# Mutational analysis of a nanobody against a Cellulomonas PKD domain-containing protein

The target, a PKD domain-containing protein from Cellulomonas (possibly one domain of it), had the sequence: MLVTKPVIVFTEPADREFSVALLDAYDVDVIVSPREYSWTFGDGETLTTTDPGRPYPAFDLTHKYSQLGTAQISLTTTWTAKYRVDTDPLLLWRDADGNAVTVHAGVEFEVIELRSKLVG

The starting nanobody was: QVQLQESGGGLVQPGGSLRLSCAASGTTDIFNVMGWYRQAPGKERELVASIIMDMLKLYAESVEGRFTISRDNVKNTLYLQMNSLKPEDTAMYYCRDHINNSWGQGTQVTVSS

Computed backbone of the complex, before any changes:
């Protein structure tokens, strides 16, 4: 019987902010916000959610492997953005079109069986 | 280190089109900011277009509606599609990576009848 402990997944749920100076013509402020998280577990399973998860002990996102061997967890984050250009006389925040996607791959690891009894 | 190489410039008649390419080599930031700039003889270098995270595209007023910036992340290549070219667009065009503060060598665009 294969017995594996659940793996906890989480990421930081933070908007990211930056500013870009485009020569002397424009200063642009940008806020990017995560919209969706898609986890892949290396065993053909995926988890797509808007929940960033939480670390131990308050975790709420887990995955349990049913097969032994090498696995790798990856996170694809879909971002939306809004921006403000300093030459806009109203300084309004505007929604950017489309989405940006980032992919972060974790370190490869070995899924192993936990044995609960000593042989002999 | 990011290295940038422009290509696609040339001589074209007014009203014509050109597509500039900027091949990037080396590691690039996932939250990247890229741009096209140009410099005509006797003038200061000026912004033509910028693309921020493949989401936000900004254009100089003089080229809006005629030029389109885009990026192919598989080829790690930045593009500038230039339509309805005018003699005033004649300049050396430069690619820039704002995160790494890197510039390409430039590619010449000449619009002349």
């Amino acid at each position: 019987m294969l017995v594996t402990k659940p793996v906890i997944v989480f990421t930081e749920p933070a908007d990211r902010e930056f500013s870009v100076a485009l020569l002397d013509a424009y200063d642009v402020d940008v806020i990017v916000s995560p919209r969706e998280y898609s986890w892949t577990f290396g065993d053909g399973e995926t988890l797509t959610t808007t929940d960033p998860g939480r670390p131990y002990p308050a975790f709420d996102l887990t995955h349990k492997y049913s097969q032994l061997g090498t696995a790798q967890i990856s996170l694809t984050t879909t971002w939306t953005a809004k921006y403000r250009v300093d030459t806009d006389p109203l300084l309004l925040w505007r929604d950017a079109d489309g989405n940006a996607v980032t992919v972060h791959a974790g370190v490869e690891f070995e899924v192993i069986e936990l044995r609960s009894k000593l042989v002999g | 280190q990011v290295q940038l190489q422009e290509s696609g410039g040339g001589l074209v008649q007014p009203g014509g089109s050109l597509r500039l390419s900027c091949a990037a080599s080396g590691t690039t930031d996932i939250f990247n900011v890229m741009g096209w700039y140009r410099q005509a003889p006797g003038k200061e270098r000026e912004l033509v277009a910028s693309i921020i995270m493949d989401m936000l595209k900004l254009y100089a007023e003089s080229v809006e509606g005629r030029f389109t910036i885009s990026r192919d992340n598989v080829k790690n290549t930045l593009y500038l599609q230039m339509n309805s070219l005018k003699p005033e667009d004649t300049a050396m065009y430069y690619c820039r990576d704002h995160i790494n503060n890197s510039w390409g060598q430039g590619t010449q665009v000449t619009v002349s009848s």

The site comprised largely hydrophobic strands and adjoining loops, within target segments Arg16–Val32, Trp79–Val85 and Ala96–Thr102. Numbering is sequential along each chain rather than by antibody convention, and residues belong to the nanobody unless assigned to the target.

Nothing was measured in a laboratory: structures were predicted, and each effect was judged from the computed interface. Every mutant was built from and compared with the best design so far, the incumbent.

## 1. Ile52→Trp and Met53→Ile

This CDR2 mutant underperformed in silico. Ile52 had contacted target Phe18 and Val28, and Met53 target Phe18 and Val32. The mutant could not be placed reliably, so crowding by tryptophan remained a conjecture.

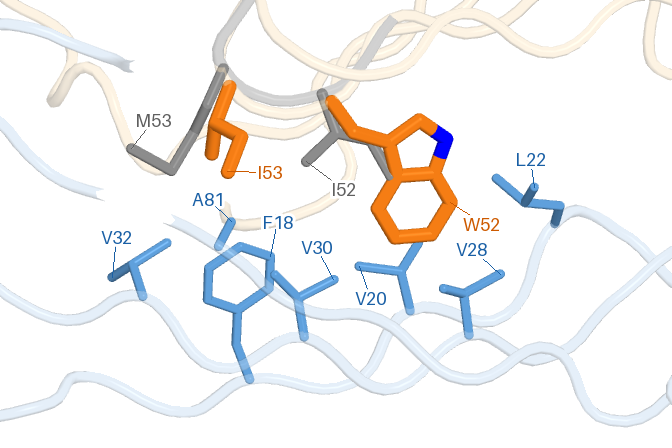
Ile52→Trp and Met53→Ile near target Phe18, Val28 and Val32, with old side chains gray, new ones orange and target residues blue. Each close-up shows one of several predicted models, with close polar atoms joined by dashes; the text goes by what most predictions agree on, which may be fewer bonds.

## 2. Phe31→Gly and Ile52→Leu

A weaker binder was expected from this pair. Phe31 in CDR1 had rested against target Arg16, Val32 and Trp79, and glycine offered no side chain to replace it. The new binding geometry was uncertain.

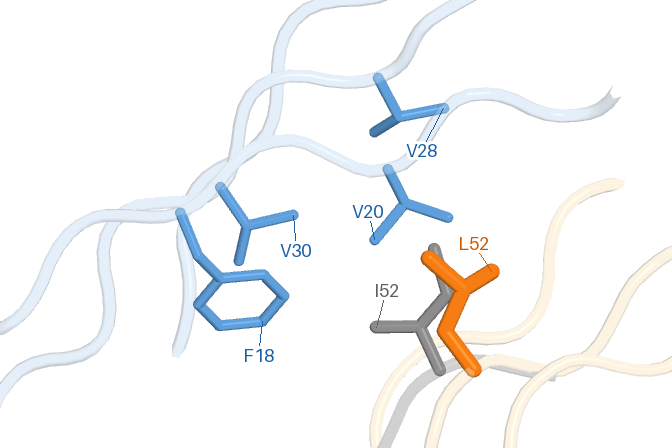
Ile52→Leu beside target Phe18, Val20, Val28 and Val30.

## 3. Leu56→Gly and Arg96→Tyr

The mutant outperformed the starting design in silico and became the incumbent. Gly56 gave up leucine's contact with target Tyr83 and only grazed target Ala96. In CDR3, Tyr96 settled against target Leu23, which arginine had merely brushed. An aromatic ring plausibly suited that leucine better than a charge, although neither mutation was tested alone.

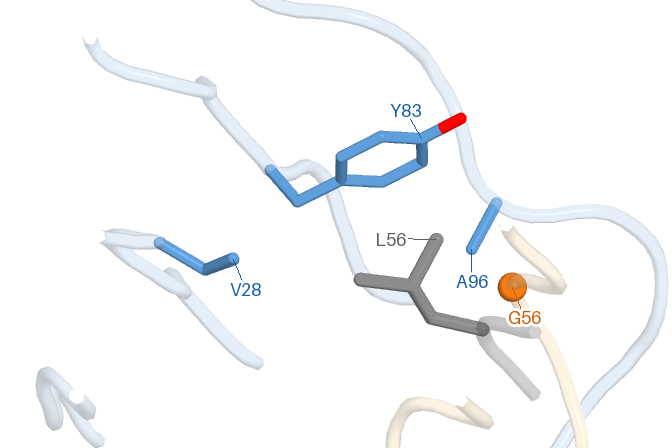
Leu56→Gly near target Val28, Tyr83 and Ala96.

## 4. Asp54→Ser and Gly56→Ile

This mutant was expected to be a stronger binder, and both mutations were carried forward. Asp54 had skimmed target Asn99 and Ala100, whereas serine made no persistent contact. Ile56 reached target Val30, Tyr83 and Ala96, suggesting that it filled hydrophobic space left empty by glycine.

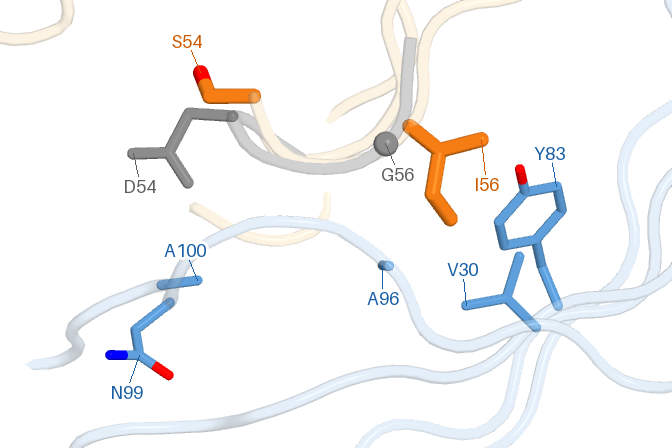
Gly56→Ile and Asp54→Ser with target Val30, Tyr83, Ala96 and Asn99.

## 5. Phe31→Leu and Ile52→Thr

In silico, the pair underperformed severely. No dependable pose emerged. Removing the ring beside target Arg16 and Trp79, or bringing a hydroxyl toward nonpolar target Phe18 and Val28, may have been costly.

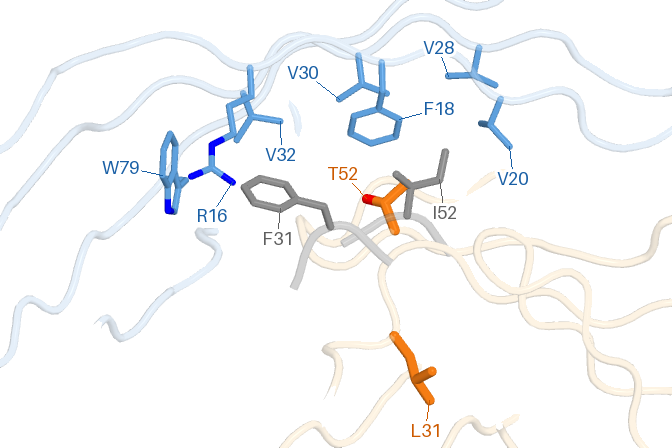
Phe31→Leu and Ile52→Thr, overlaid on the earlier design's pose, near target Arg16, Phe18 and Trp79.

## 6. Ile56→Leu and Leu58→Tyr

The result was expected to be a much weaker binder. Ile56 had adjoined target Val30, Tyr83 and Ala96, and Leu58 target Tyr26 and Val85. The replacements may have fitted this patch poorly, but their placement was too uncertain to tell.

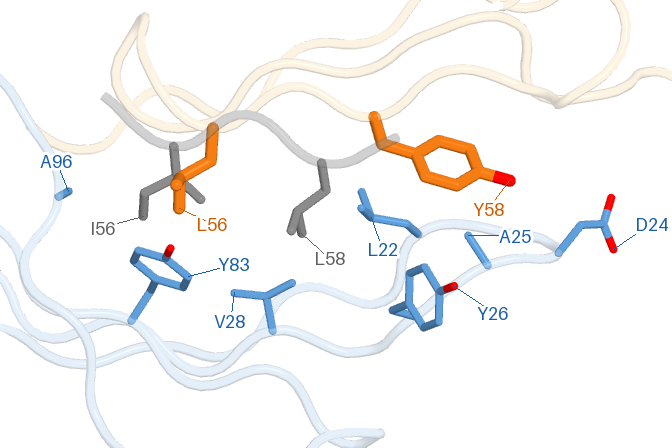
Leu58→Tyr and Ile56→Leu near target Tyr26, Val28 and Tyr83.

## 7. Ile52→Val and Tyr59→His

These mutations underperformed the incumbent in silico. Val52 kept target Phe18 but lost target Val28, consistent with its shorter reach. His59 preserved the backbone hydrogen bond to target Tyr26.

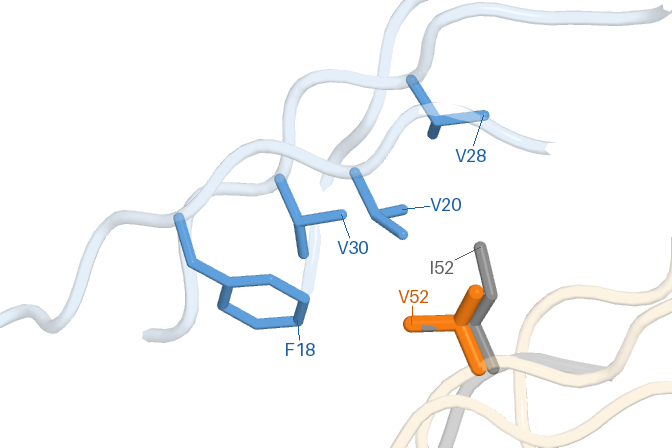
Ile52→Val among target Phe18, Val20, Val28 and Val30.

## 8. Ile52→Val and Ile56→Thr

The prediction was for a weaker binder. Val52 exchanged target Phe18 and Val28 for target Val30, which position 56 relinquished. Thr56 retained target Tyr83 and Ala96 and hydrogen-bonded to the backbone of target Asp97, apparently without compensating for the reduced hydrophobic bulk.

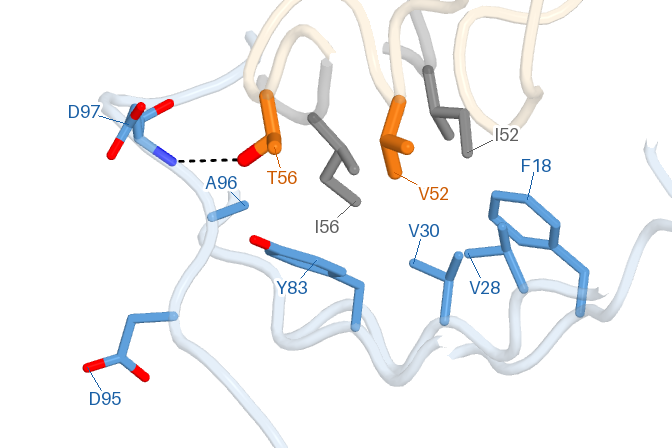
Ile56→Thr and Ile52→Val with target Phe18, Val30, Tyr83 and Asp97.

## 9. Phe31→Met and Met55→Asn

This mutant underperformed in silico. Met31 lost the ring's contacts and only brushed target Phe18. Met55 had spanned target Thr80, Ala81, Ala96, Asn99 and Ala100, whereas asparagine offered just a hydrogen bond to the backbone of target Asp97. Either loss of packing could have been responsible.

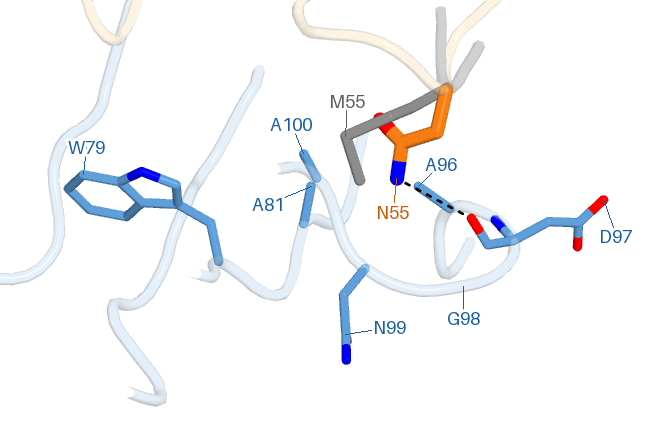
Met55→Asn near target Ala81, Asp97, Asn99 and Ala100.

## 10. Ile56→Tyr and Leu58→Trp

A far weaker binder was expected here. Tyr56 left target Val30 and Ala96 for target Tyr26 and Val85, while keeping target Tyr83. Trp58 traded target Val85 for target Ala25. The large rings seemed to redirect contacts away from where the aliphatic residues had fitted.

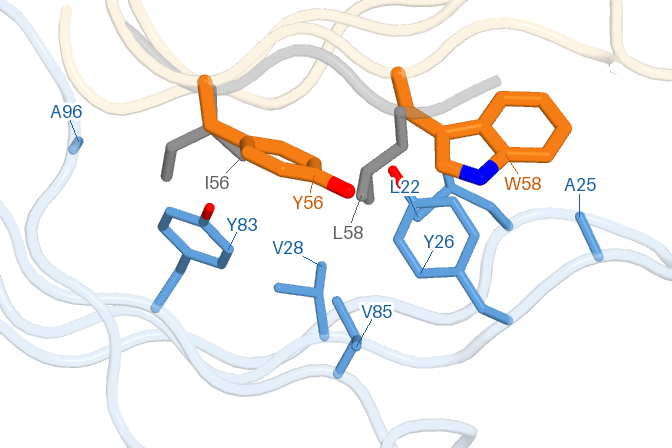
Ile56→Tyr and Leu58→Trp with target Ala25, Tyr26, Tyr83 and Val85.

## 11. Ile30→Glu and Leu58→Phe

The combination underperformed in silico. Yet Glu30 kept target Thr102 and formed a salt bridge with target Arg16, while Phe58 added target Leu22, Val28 and Tyr83. Although Met55 lost its backbone hydrogen bond with target Asp97, the contacts did not clearly explain the outcome.

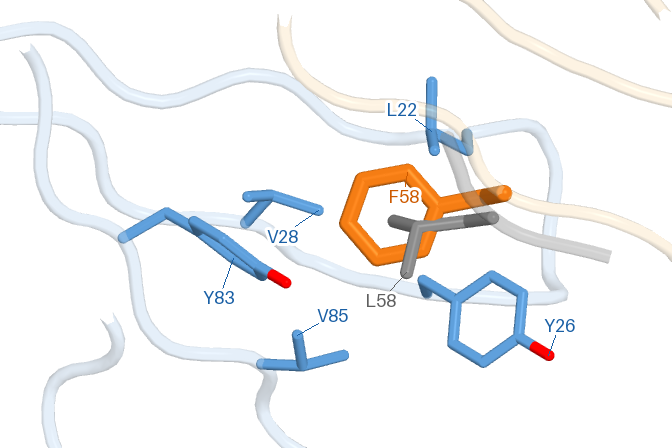
Leu58→Phe among target Leu22, Tyr26, Val28, Tyr83 and Val85.

## 12. Ile30→Val and Ile52→Tyr

This design was expected to be a weaker binder. Val30 still met target Thr102. Tyr52 kept target Val28 but shifted from target Phe18 to target Val20 and Leu22, and Tyr59 lost its hydrogen bond to target Tyr26, perhaps because the added bulk displaced CDR2.

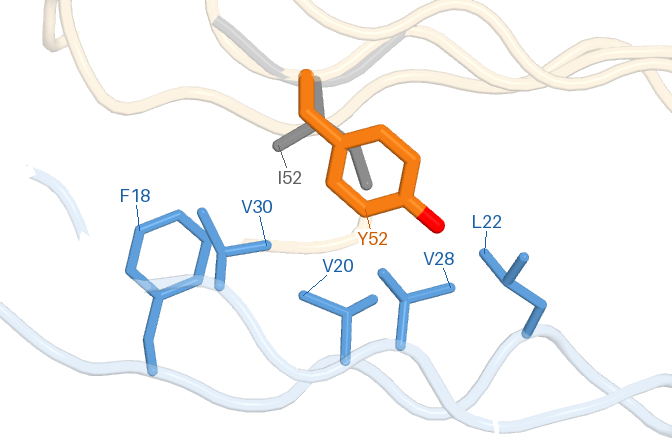
Ile52→Tyr beside target Phe18, Val20, Leu22 and Val28.

## 13. Met53→Asn and Ile56→Val

The mutant underperformed by a wide margin in silico. Asn53 abandoned target Phe18 and Val32, only grazing target Ala100, and Val56 retained just target Tyr83. Thinning the hydrophobic cover at both positions together was a plausible cause.

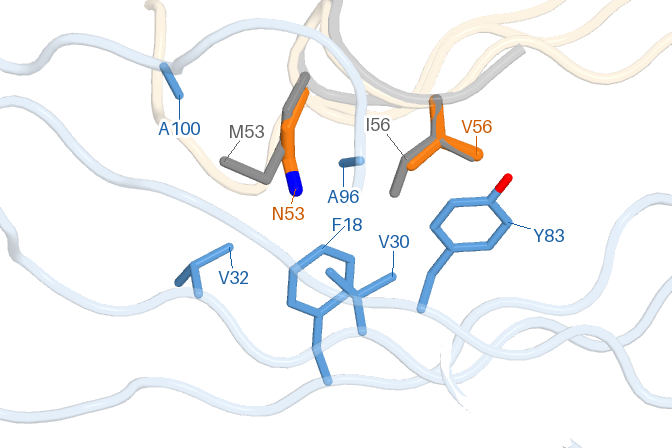
Ile56→Val and Met53→Asn with target Phe18, Val32, Tyr83 and Ala100.

## 14. Phe31→Ile and His98→Asn

Performance in silico was essentially unchanged, and the incumbent stayed. Ile31 kept target Arg16 and replaced target Val32 and Trp79 with target Phe18. Asn98 held target Val20 but lost target Leu22. An aromatic ring at position 31 thus appeared dispensable in this pairing.

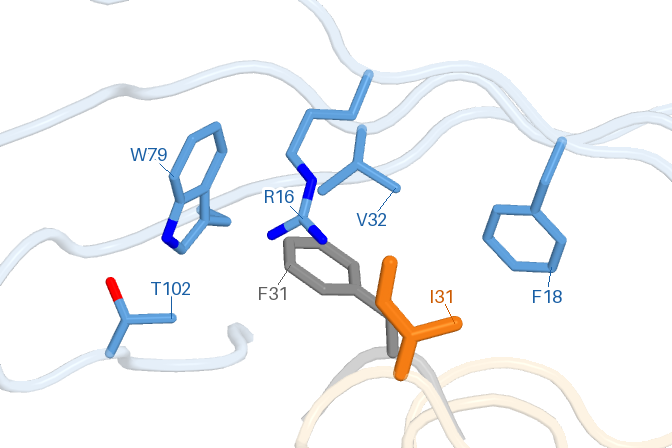
Phe31→Ile near target Arg16, Phe18, Val32 and Trp79.

## 15. Ile30→Val and Met53→Ala

This pair outperformed the incumbent in silico and replaced it. Both smaller residues touched lightly: Val30 at target Ala100–Thr102, and Ala53 at target Phe18, Val32 and Ala100. Meanwhile, Phe31 gained target Thr102, Met55 target Val32, and Leu58 target Val28. Trimming may have let these neighbours settle closer, even though Met55 lost target Ala96 and its hydrogen bond with target Asp97.

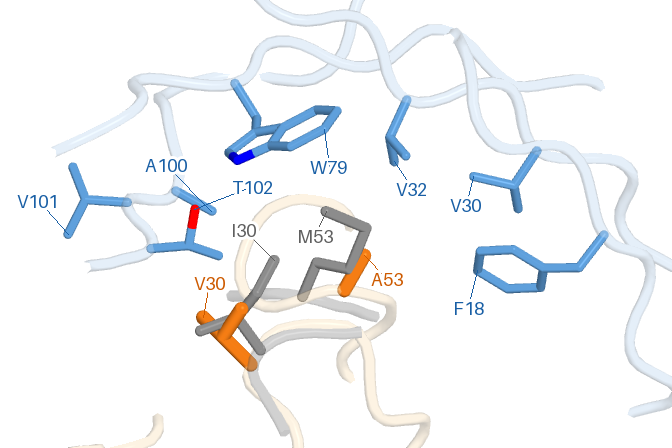
Met53→Ala and Ile30→Val with target Phe18, Val32, Ala100 and Thr102.

## 16. Ala53→Leu and Tyr59→Ser

These mutations were expected to give a weaker binder. Ser59 maintained the backbone hydrogen bond to target Tyr26. Leu53 engaged target Phe18 and Val32 more fully, but Met55 lost target Val32 and Leu58 lost target Val28, suggesting that bulk at position 53 hindered its neighbours.

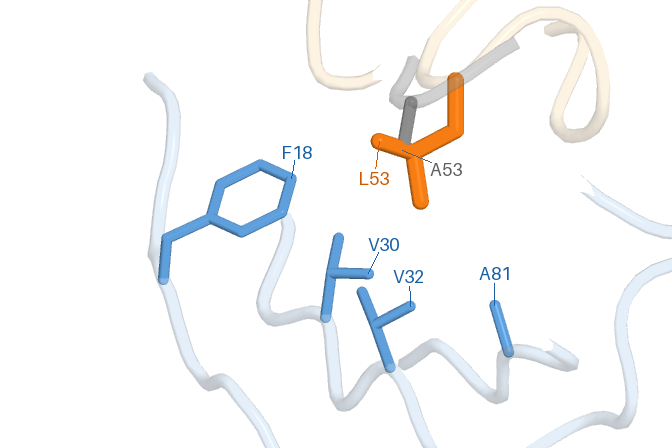
Ala53→Leu beside target Phe18, Val30, Val32 and Ala81.

## 17. Met55→Ser and His98→Val

In silico, this mutant underperformed. Ser55 contacted only target Gly98 and Asn99, forfeiting target Val32, Thr80, Ala81 and Ala100. Val98 skimmed target Ala21 and Leu22, whereas histidine had lain against target Val20 and Leu22. Both replacements may have been too short.

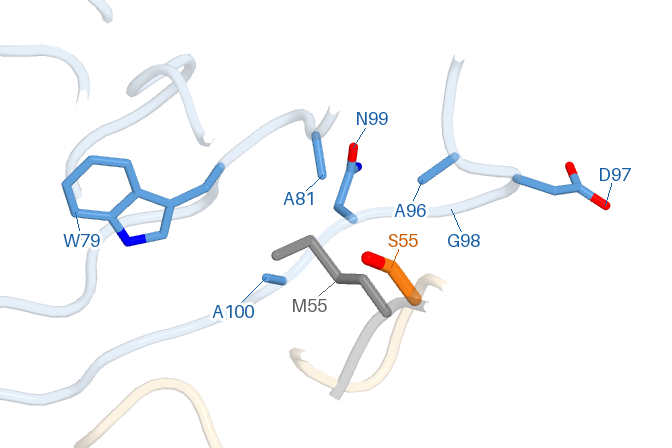
Met55→Ser near target Ala81, Gly98, Asn99 and Ala100.

## The final design and the target's preferences

Mutant 15 was the best overall: QVQLQESGGGLVQPGGSLRLSCAASGTTDVFNVMGWYRQAPGKERELVASIIASMIKLYAESVEGRFTISRDNVKNTLYLQMNSLKPEDTAMYYCYDHINNSWGQGTQVTVSS

It carried Ile30→Val, Met53→Ala, Asp54→Ser, Leu56→Ile and Arg96→Tyr. Its interface was confidently predicted, and it was expected to be a much stronger binder than the starting nanobody.

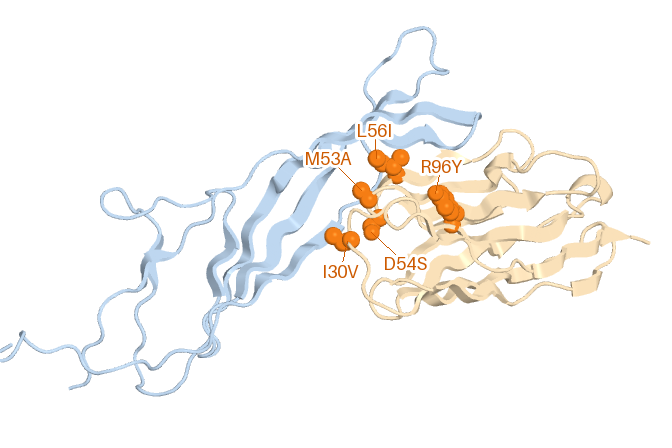
The final complex, with the target pale blue, the nanobody pale orange and side chains differing from the start as orange spheres.

The predictions favored a closely fitted hydrophobic surface centred on CDR2, although paired mutations left individual preferences as inferences. They favored isoleucine at 52 against target Phe18 and Val28, isoleucine at 56 against target Val30 and Tyr83, and leucine at 58 against target Tyr26, Val28 and Val85. Long, flexible Met55, reaching target Val32, Thr80 and Ala81, fared best alongside a small Ala53.

Around this core, position 31 accepted phenylalanine or isoleucine beside target Arg16. Val33, Tyr37, Leu47, Ser50 and His98 together covered target Val20, Leu22 and Leu23, while the Tyr59 backbone bonded to target Tyr26.

The predictions disfavored designs with aromatic residues at 52, 56 or 58, or with shorter or polar replacements for Ile52, Met55 or Ile56, even when these brought new contacts or hydrogen bonds.